The starting design was a 71-residue minibinder that laid its first helix across the target, a co-chaperone DjlA N-terminal domain-containing protein from Ruminococcus. Its third helix and two loop segments added contacts around the edges.

Target sequence: MTNINDIDDLTLNFKMKYERFKKQCDIVQRVGMLDKCGDGSLKGFYGYDLATVALRLIAADGVININEVRYYNQLFDFDYTSQELLELYRGCSDMLLGDYFESDFSDAFTRLRGISPSLAIDYKELLGYLCEIIISSDGEVTDDEVEEVETLKSLCR

Starting binder sequence: YRRFRSRAFYFMVFHFAREKLKAGILRSPPEFAREFLREFGITNYTEEDLRRLERFLEYAFPAILRIMAAQ

Folding the sequences together gives this model.
Amino acid sequence: MTNINDIDDLTLNFKMKYERFKKQCDIVQRVGMLDKCGDGSLKGFYGYDLATVALRLIAADGVININEVRYYNQLFDFDYTSQELLELYRGCSDMLLGDYFESDFSDAFTRLRGISPSLAIDYKELLGYLCEIIISSDGEVTDDEVEEVETLKSLCR
Amino acid sequence: YRRFRSRAFYFMVFHFAREKLKAGILRSPPEFAREFLREFGITNYTEEDLRRLERFLEYAFPAILRIMAAQ
């Protein structure tokens, strides 16, 4: 049932909602006067958080194929090479694997929900699109990638 | 809040460093660390946080430069 047009629609919807999410982050930060906390950009953190989750999903087996690099760059408007993404993954690996990842993901999501329940809902929707795109993309989904997706979905409930 | 121990934070730092290096802006890892914190409005950090960020950049800088040189 899933075909190339369905993946293109998911990608378009992700990118549209991602840009809206980033704009809403800026609004919430200004309205809530969050700059006074010294914690930095809300858009920066949660925008790049989605890119980090995606990197974990595509790099889960230690290899990032050319199709994964292409759609990763398309989703986030990046121009990374596979070498750069693997280097970034390797440099962050302690934070991307195991119990630390699940704890950190849950804490970050809970904090977002405390700041803005509507942003947390939008983040969950974006994560859902991201997971669906990765599962549907090229048919080389490993058991590790499936388990990662299921873990992420459960942490957002 | 544990930003300096979060997964997204170091992705941000790596990306910031990569974009600066691609633009030909060459600074030491300590200078990049302080520039990153200033540019993103991060003032709520300890000296240990700063040292951790600097150590990550000491890894990230050579890695990015090696990859750029190979291409």
């Amino acid at each position: 049932m899933t075909n190339i047009n369905d993946i293109d629609d998911l990608t378009l919807n992700f990118k549209m909602k991602y840009e809206r999410f980033k704009k809403q982050c800026d609004i919430v930060q200004r309205v809530g006067m969050l700059d006074k906390c010294g914690d930095g950009s809300l858009k920066g953190f949660y925008g790049y958080d989605l890119a980090t989750v995606a990197l974990r999903l595509i790099a889960a087996d230690g290899v990032i194929n050319i199709n994964e690099v292409r759609y990763y760059n398309q989703l986030f408007d990046f121009d990374y090479t596979s070498q750069e993404l693997l280097e970034l993954y390797r440099g962050c690996s302690d934070m991307l694997l195991g119990d630390y990842f699940e704890s950190d993901f849950s804490d970050a999501f809970t904090r977002l929900r405390g700041i803005s329940p509507s942003l947390a809902i939008d983040y969950k929707e974006l994560l859902g699109y991201l997971c669906e795109i990765i599962i549907s993309s090229d048919g080389e989904v490993t058991d590790d990638e499936v388990e990662e997706v299921e873990t992420l979905k459960s942490l957002c409930r | 809040y544990r930003r300096f121990r979060s997964r997204a934070f170091y992705f941000m730092v790596f990306h910031f460093a990569r974009e600066k290096l691609k633009a030909g802006i060459l600074r030491s890892p300590p200078e990049f660390a302080r520039e990153f914190l200033r540019e993103f409005g991060i003032t709520n950090y300890t000296e240990e946080d700063l040292r951790r960020l600097e150590r990550f950049l000491e890894y990230a800088f050579p890695a990015i430069l090696r990859i750029m040189a190979a291409q």

The binder's F11, M12, F14 and H15 faced a largely aromatic target surface that included F45, Y48, F78 and Y80, while binder arginines paired with surrounding acidic residues. All structures and outcomes here reflect computational predictions rather than laboratory measurements. Each mutant was built on and compared with the parent sequence, meaning the best design up to that point.

M12->E was expected to bind about as well as the parent sequence and was not kept. In helix 1, glutamate stayed against the target's G44 and Y48 but lost methionine's contact with F45, suggesting that this contact was dispensable.

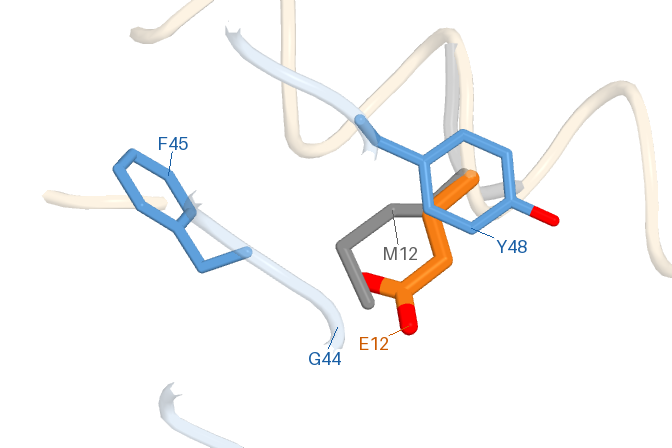
M12->E beside target G44, F45 and Y48, with the old side chain gray, the new one orange and target residues blue. The close-ups each come from a single predicted structure, whose polar contacts are dashed; some don't hold up in repeat predictions, and the text doesn't count them.

F40->N was expected to give a stronger binder and was carried forward. The helix 2 phenylalanine had shared a backbone hydrogen bond with target S41, whereas asparagine only grazed G40 and S41. These contacts did not explain the gain.

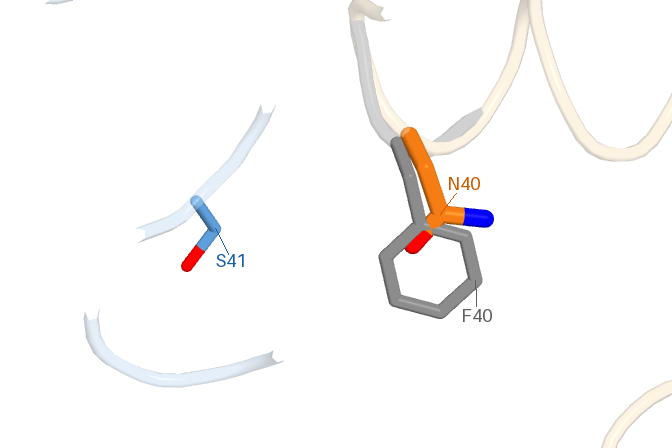
F40->N beside target S41.

With A8->M + F9->W + H15->Y, all in helix 1, a weaker binder was expected. Methionine added target Y48 and T52 to alanine's contacts, tryptophan lost a glancing contact with target F45, and tyrosine lacked histidine's hydrogen bonds to target Y48 and Y80. Crowding or lost polar bonds may have contributed, but no swap was isolated.

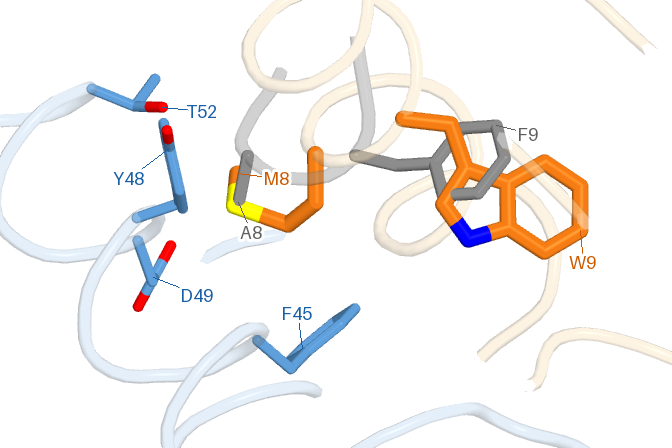
A8->M and F9->W with target F45, Y48, D49 and T52.

The mutant Y10->N + R66->Q + Q71->F was expected to be a weaker binder. Position 10 shifted from target L97 to M95, helix 3 lost its salt bridge to target E87, and the terminal phenylalanine merely brushed target T81 and E84. An aromatic contact and a charge pair were apparently given up for little return.

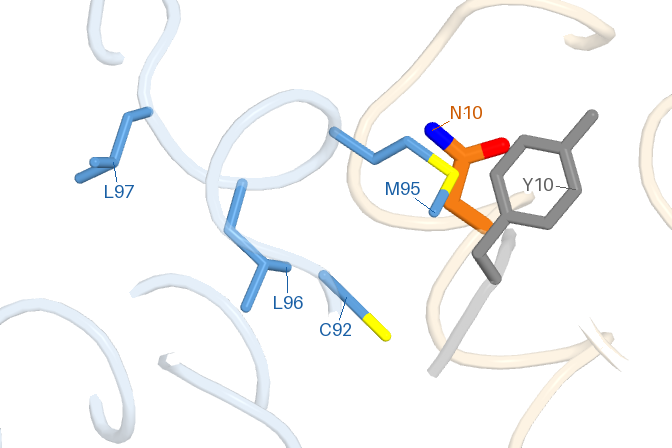
Y10->N near target C92, M95, L96 and L97.

R7->P + F9->L + F11->H was expected to be a much stronger binder and became the parent sequence. At the start of helix 1, proline traded arginine's salt bridge with target D104 for contacts with C92, M95, L96 and Y100. Proline often suits a helix's first turn, and its compact ring plausibly matched this nonpolar patch. Binder H11 retained much of phenylalanine's packing and added hydrogen bonds to target T52 and Y80, while position 9 still only skimmed target F45. This mutant alone could not apportion the credit.

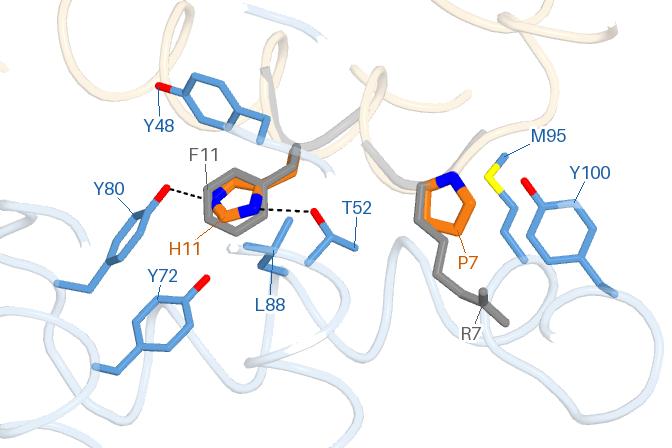
F11->H and R7->P among target Y48, T52, Y80, M95 and Y100.

For R5->F + S6->T + R66->V, the expectation was a much weaker binder. The binder's N-terminal loop lost its backbone hydrogen bond to target Y100, position 6 moved from target F45 to D104, and binder Y1 shed several contacts. Valine also removed the salt bridge to target E87, so either the loop or helix 3 could have been responsible.

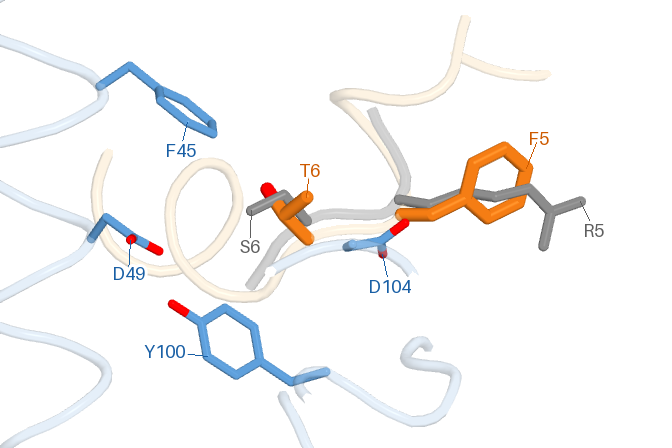
S6->T and R5->F with target F45, D49, Y100 and D104.

A8->L + Y59->A + I67->L was expected to make a much weaker binder. In helix 3, alanine erased tyrosine's hydrogen bonds to target E87 and its packing against E87, R90 and G91, while binder L67 retained only target E84. The bulkier residue at position 8 reached target Y48. A loosened helix 3 was a plausible cause, although crowding in helix 1 could not be excluded.

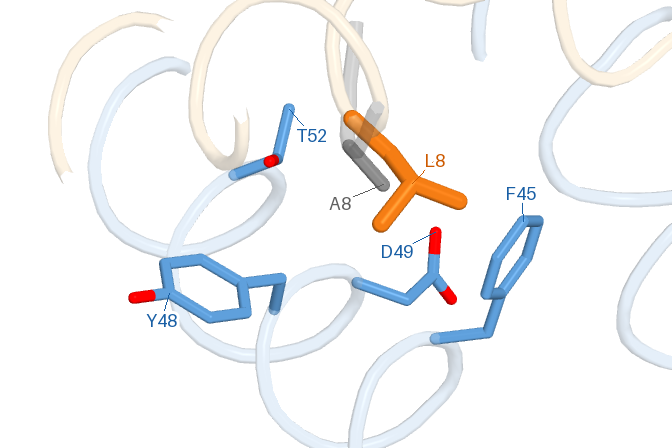
A8->L against target F45, Y48, D49 and T52.

The single swap F14->R was expected to yield a weaker binder. Phenylalanine had rested on target Y80 and L88, but arginine reached only L88. This part of helix 1 seemed better served by an aromatic ring than by a flexible, charged chain.

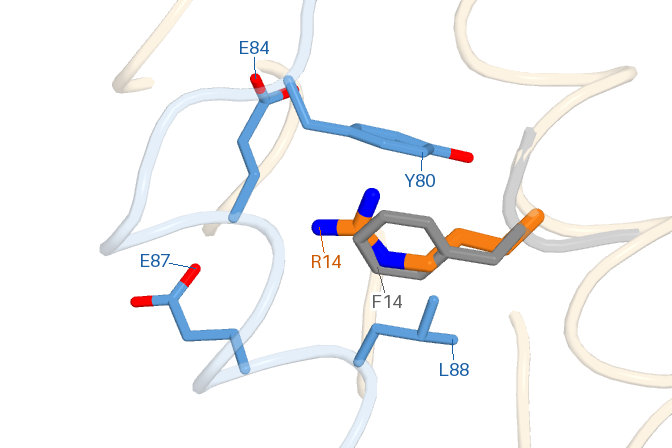
F14->R near target Y80, E84, E87 and L88.

R5->W + F14->E + F56->I was expected to be a much weaker binder. The original residues had engaged target Y100, the Y80 and L88 pair, and G91, respectively, but the mutant could not be placed reliably on the target. A charge at position 14 may again have been unfavorable, though no new contacts were available to support that inference.

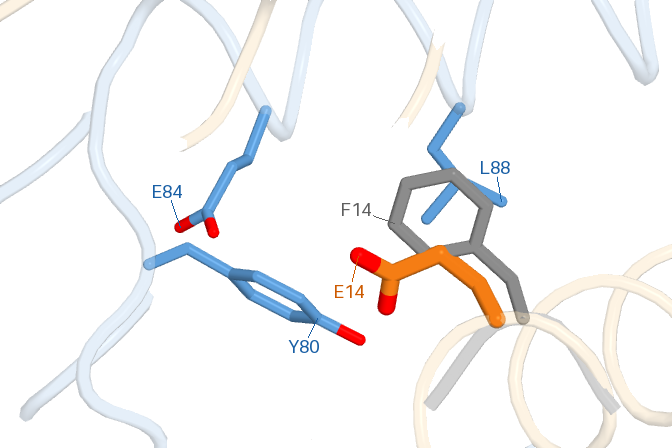
F14->E laid onto the earlier design's pose, with target Y80, E84 and L88.

With F61->V, a stronger binder was expected, and the swap joined the parent sequence. Neither side chain at this helix 3 position made steady contact with the target. The contacts therefore left the gain unexplained, although an effect on the binder's own packing was possible.

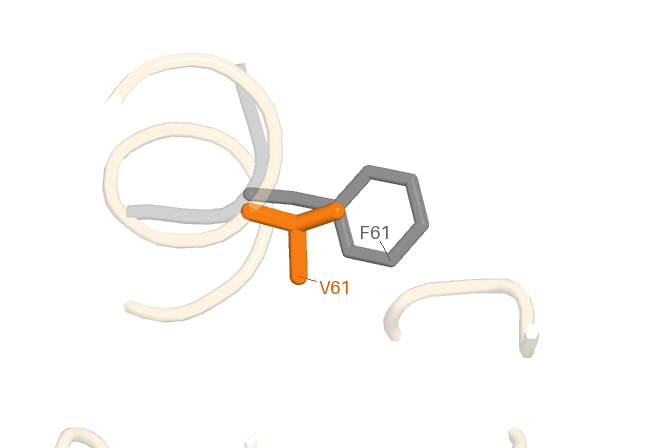
F61->V, with no target residue close enough to be drawn.

R2->K + P7->H + E19->H was expected to produce a weaker binder. Lysine lost a faint loop contact with target D104, and binder H7 touched target C92 and F101 while losing M95. The swap at position 19 removed a negative charge near target D79, but any benefit was apparently outweighed.

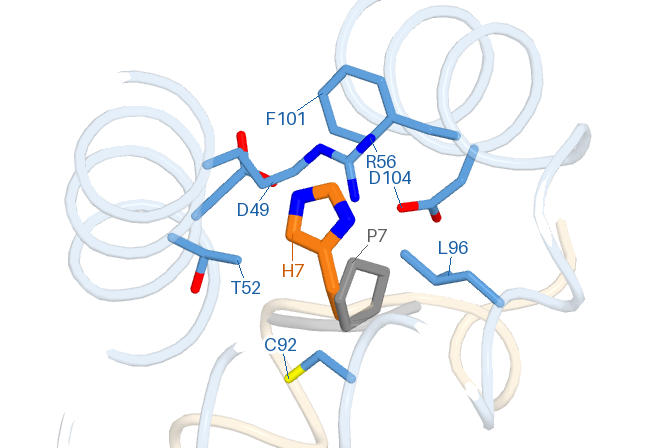
P7->H among target T52, C92, L96 and F101.

T43->E left expected binding essentially unchanged and was not adopted. Both loop residues bonded to target G38 through the backbone, an interaction that need not depend on the side chain.

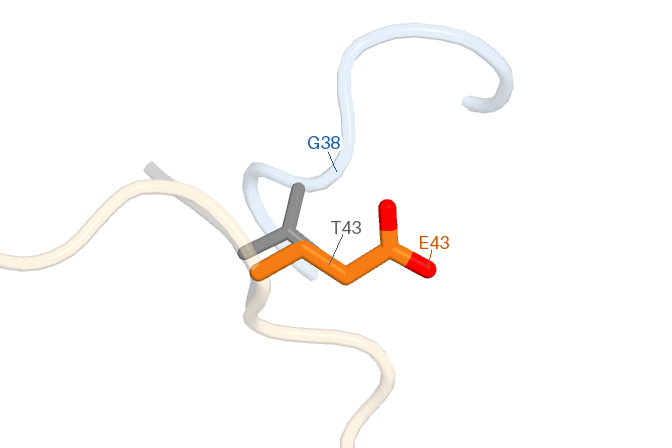
T43->E beside target G38.

On its own, E19->H was expected to bind much like the parent sequence, which was retained. The like-charge pairing between helix 1 and target D79 disappeared, and binder K22 switched its salt bridge from target D79 to E84. The apparent repulsion had probably cost little.

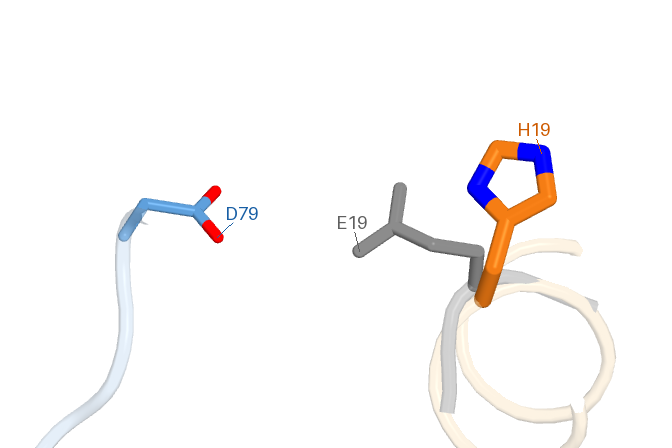
E19->H beside target D79.

H11->Y was expected to give a weaker binder. Tyrosine formed a hydrogen bond with target Y72 in place of histidine's bonds to T52 and Y80, while binder P7 and Y10 lost contact with target L96 and M95, respectively. The longer side chain may have disturbed the seating of helix 1.

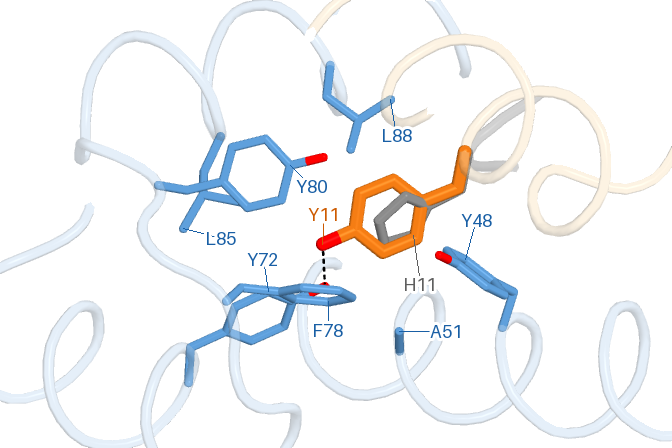
H11->Y among target Y48, Y72, F78, Y80 and L88.

For H11->F, expected binding was about the same, and histidine stayed. Phenylalanine occupied the same pocket without hydrogen bonds to target T52 and Y80, so their loss alone was unlikely to explain tyrosine's result. This reversal also suggested that the earlier large gain owed more to R7->P or F9->L than to F11->H.

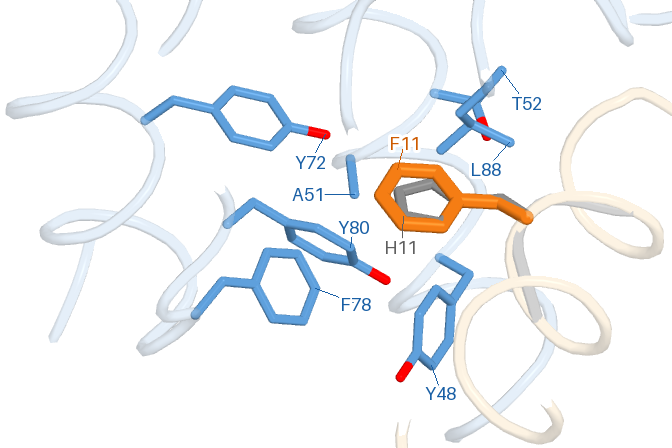
H11->F among target Y48, T52, Y72, F78 and Y80.

The combination P7->F + T43->S + Q71->Y was expected to be a weaker binder. Phenylalanine reached target R56 and C92 but left M95, and binder H11 lost its hold on target A51 and T52. Serine preserved the backbone bond to target G38, while tyrosine gave up only a marginal contact with target T81. Bulk at position 7 was a likely cause, though not isolated here.

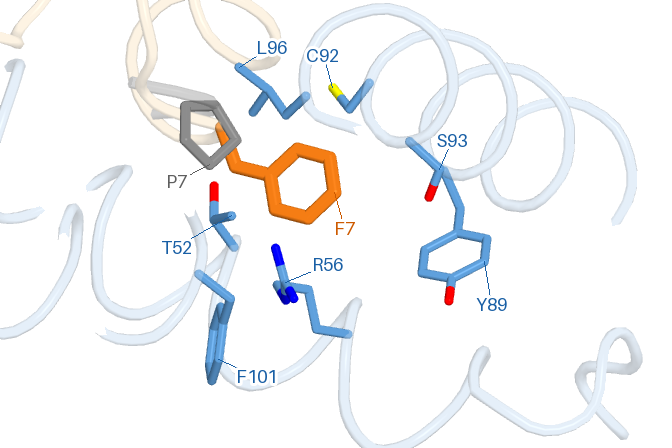
P7->F near target T52, R56, C92 and L96.

P7->H alone was expected to make a weaker binder. Histidine again exchanged target M95 for C92 and F101, and binder H11 lost its hydrogen bond to target Y80. This swap could thus account for the decline of the earlier triple mutant containing it, supporting a preference for compact proline.

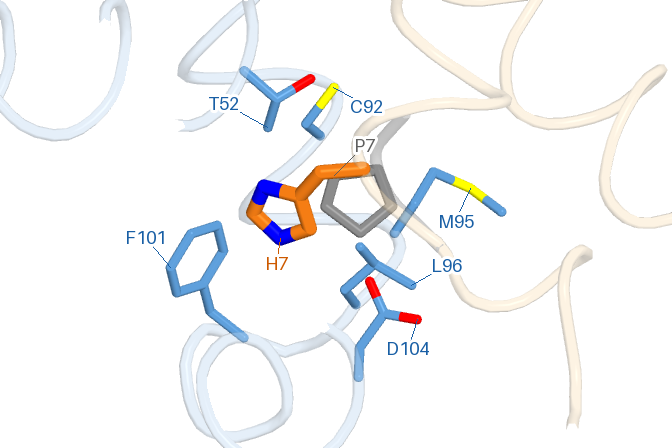
P7->H with target T52, C92, M95, L96 and F101.

Y1->H was expected to be neither a stronger nor a weaker binder and was not kept. The terminal tyrosine had touched target F45, D104, D107, A108 and R111, whereas histidine made no lasting contact. Those extensive contacts seemed to contribute little.

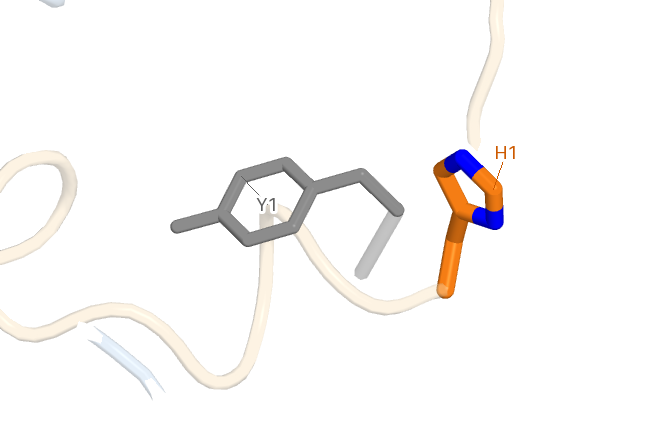
Y1->H, with the old binder laid onto the new pose and no target residue near enough to be drawn.

The best design overall carried R7->P + F9->L + F11->H + F40->N + F61->V. It had a confidently predicted interface and was expected to be a much stronger binder than the starting design.

Final binder sequence: YRRFRSPALYHMVFHFAREKLKAGILRSPPEFAREFLRENGITNYTEEDLRRLERFLEYAVPAILRIMAAQ

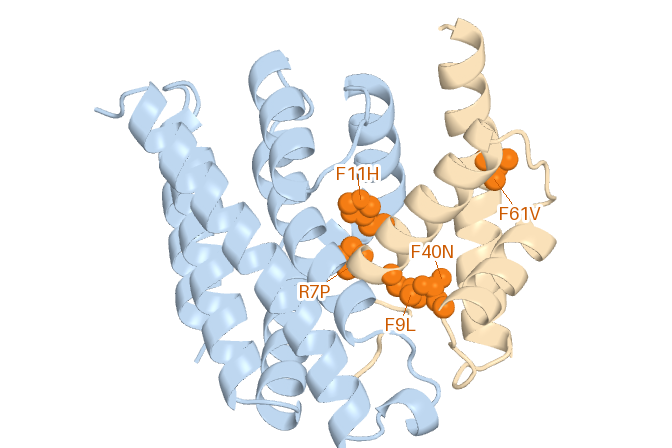
The final complex, with the target pale blue, the binder pale orange and side chains that differ from the start as orange spheres.

The predictions favored an interface carried by binder helix 1: proline at position 7 against target T52, M95 and L96, histidine or phenylalanine at 11 in the aromatic pocket, and phenylalanine at 14 against target Y80 and L88. Combined swaps gave less direct support for keeping binder R5 and S6, a small A8, a hydrogen-bonding H15, and Y59 and I67 beside target E87. Binder R18 paired with target D79 and E84 but was never varied. Asparagine at 40 and valine at 61 were favored for reasons the contacts did not reveal, while positions 1, 12, 19 and 43 tolerated the single swaps tried. The predictions argued against bulky aromatic rings at binder position 7, tyrosine at 11 and a charged side chain at 14.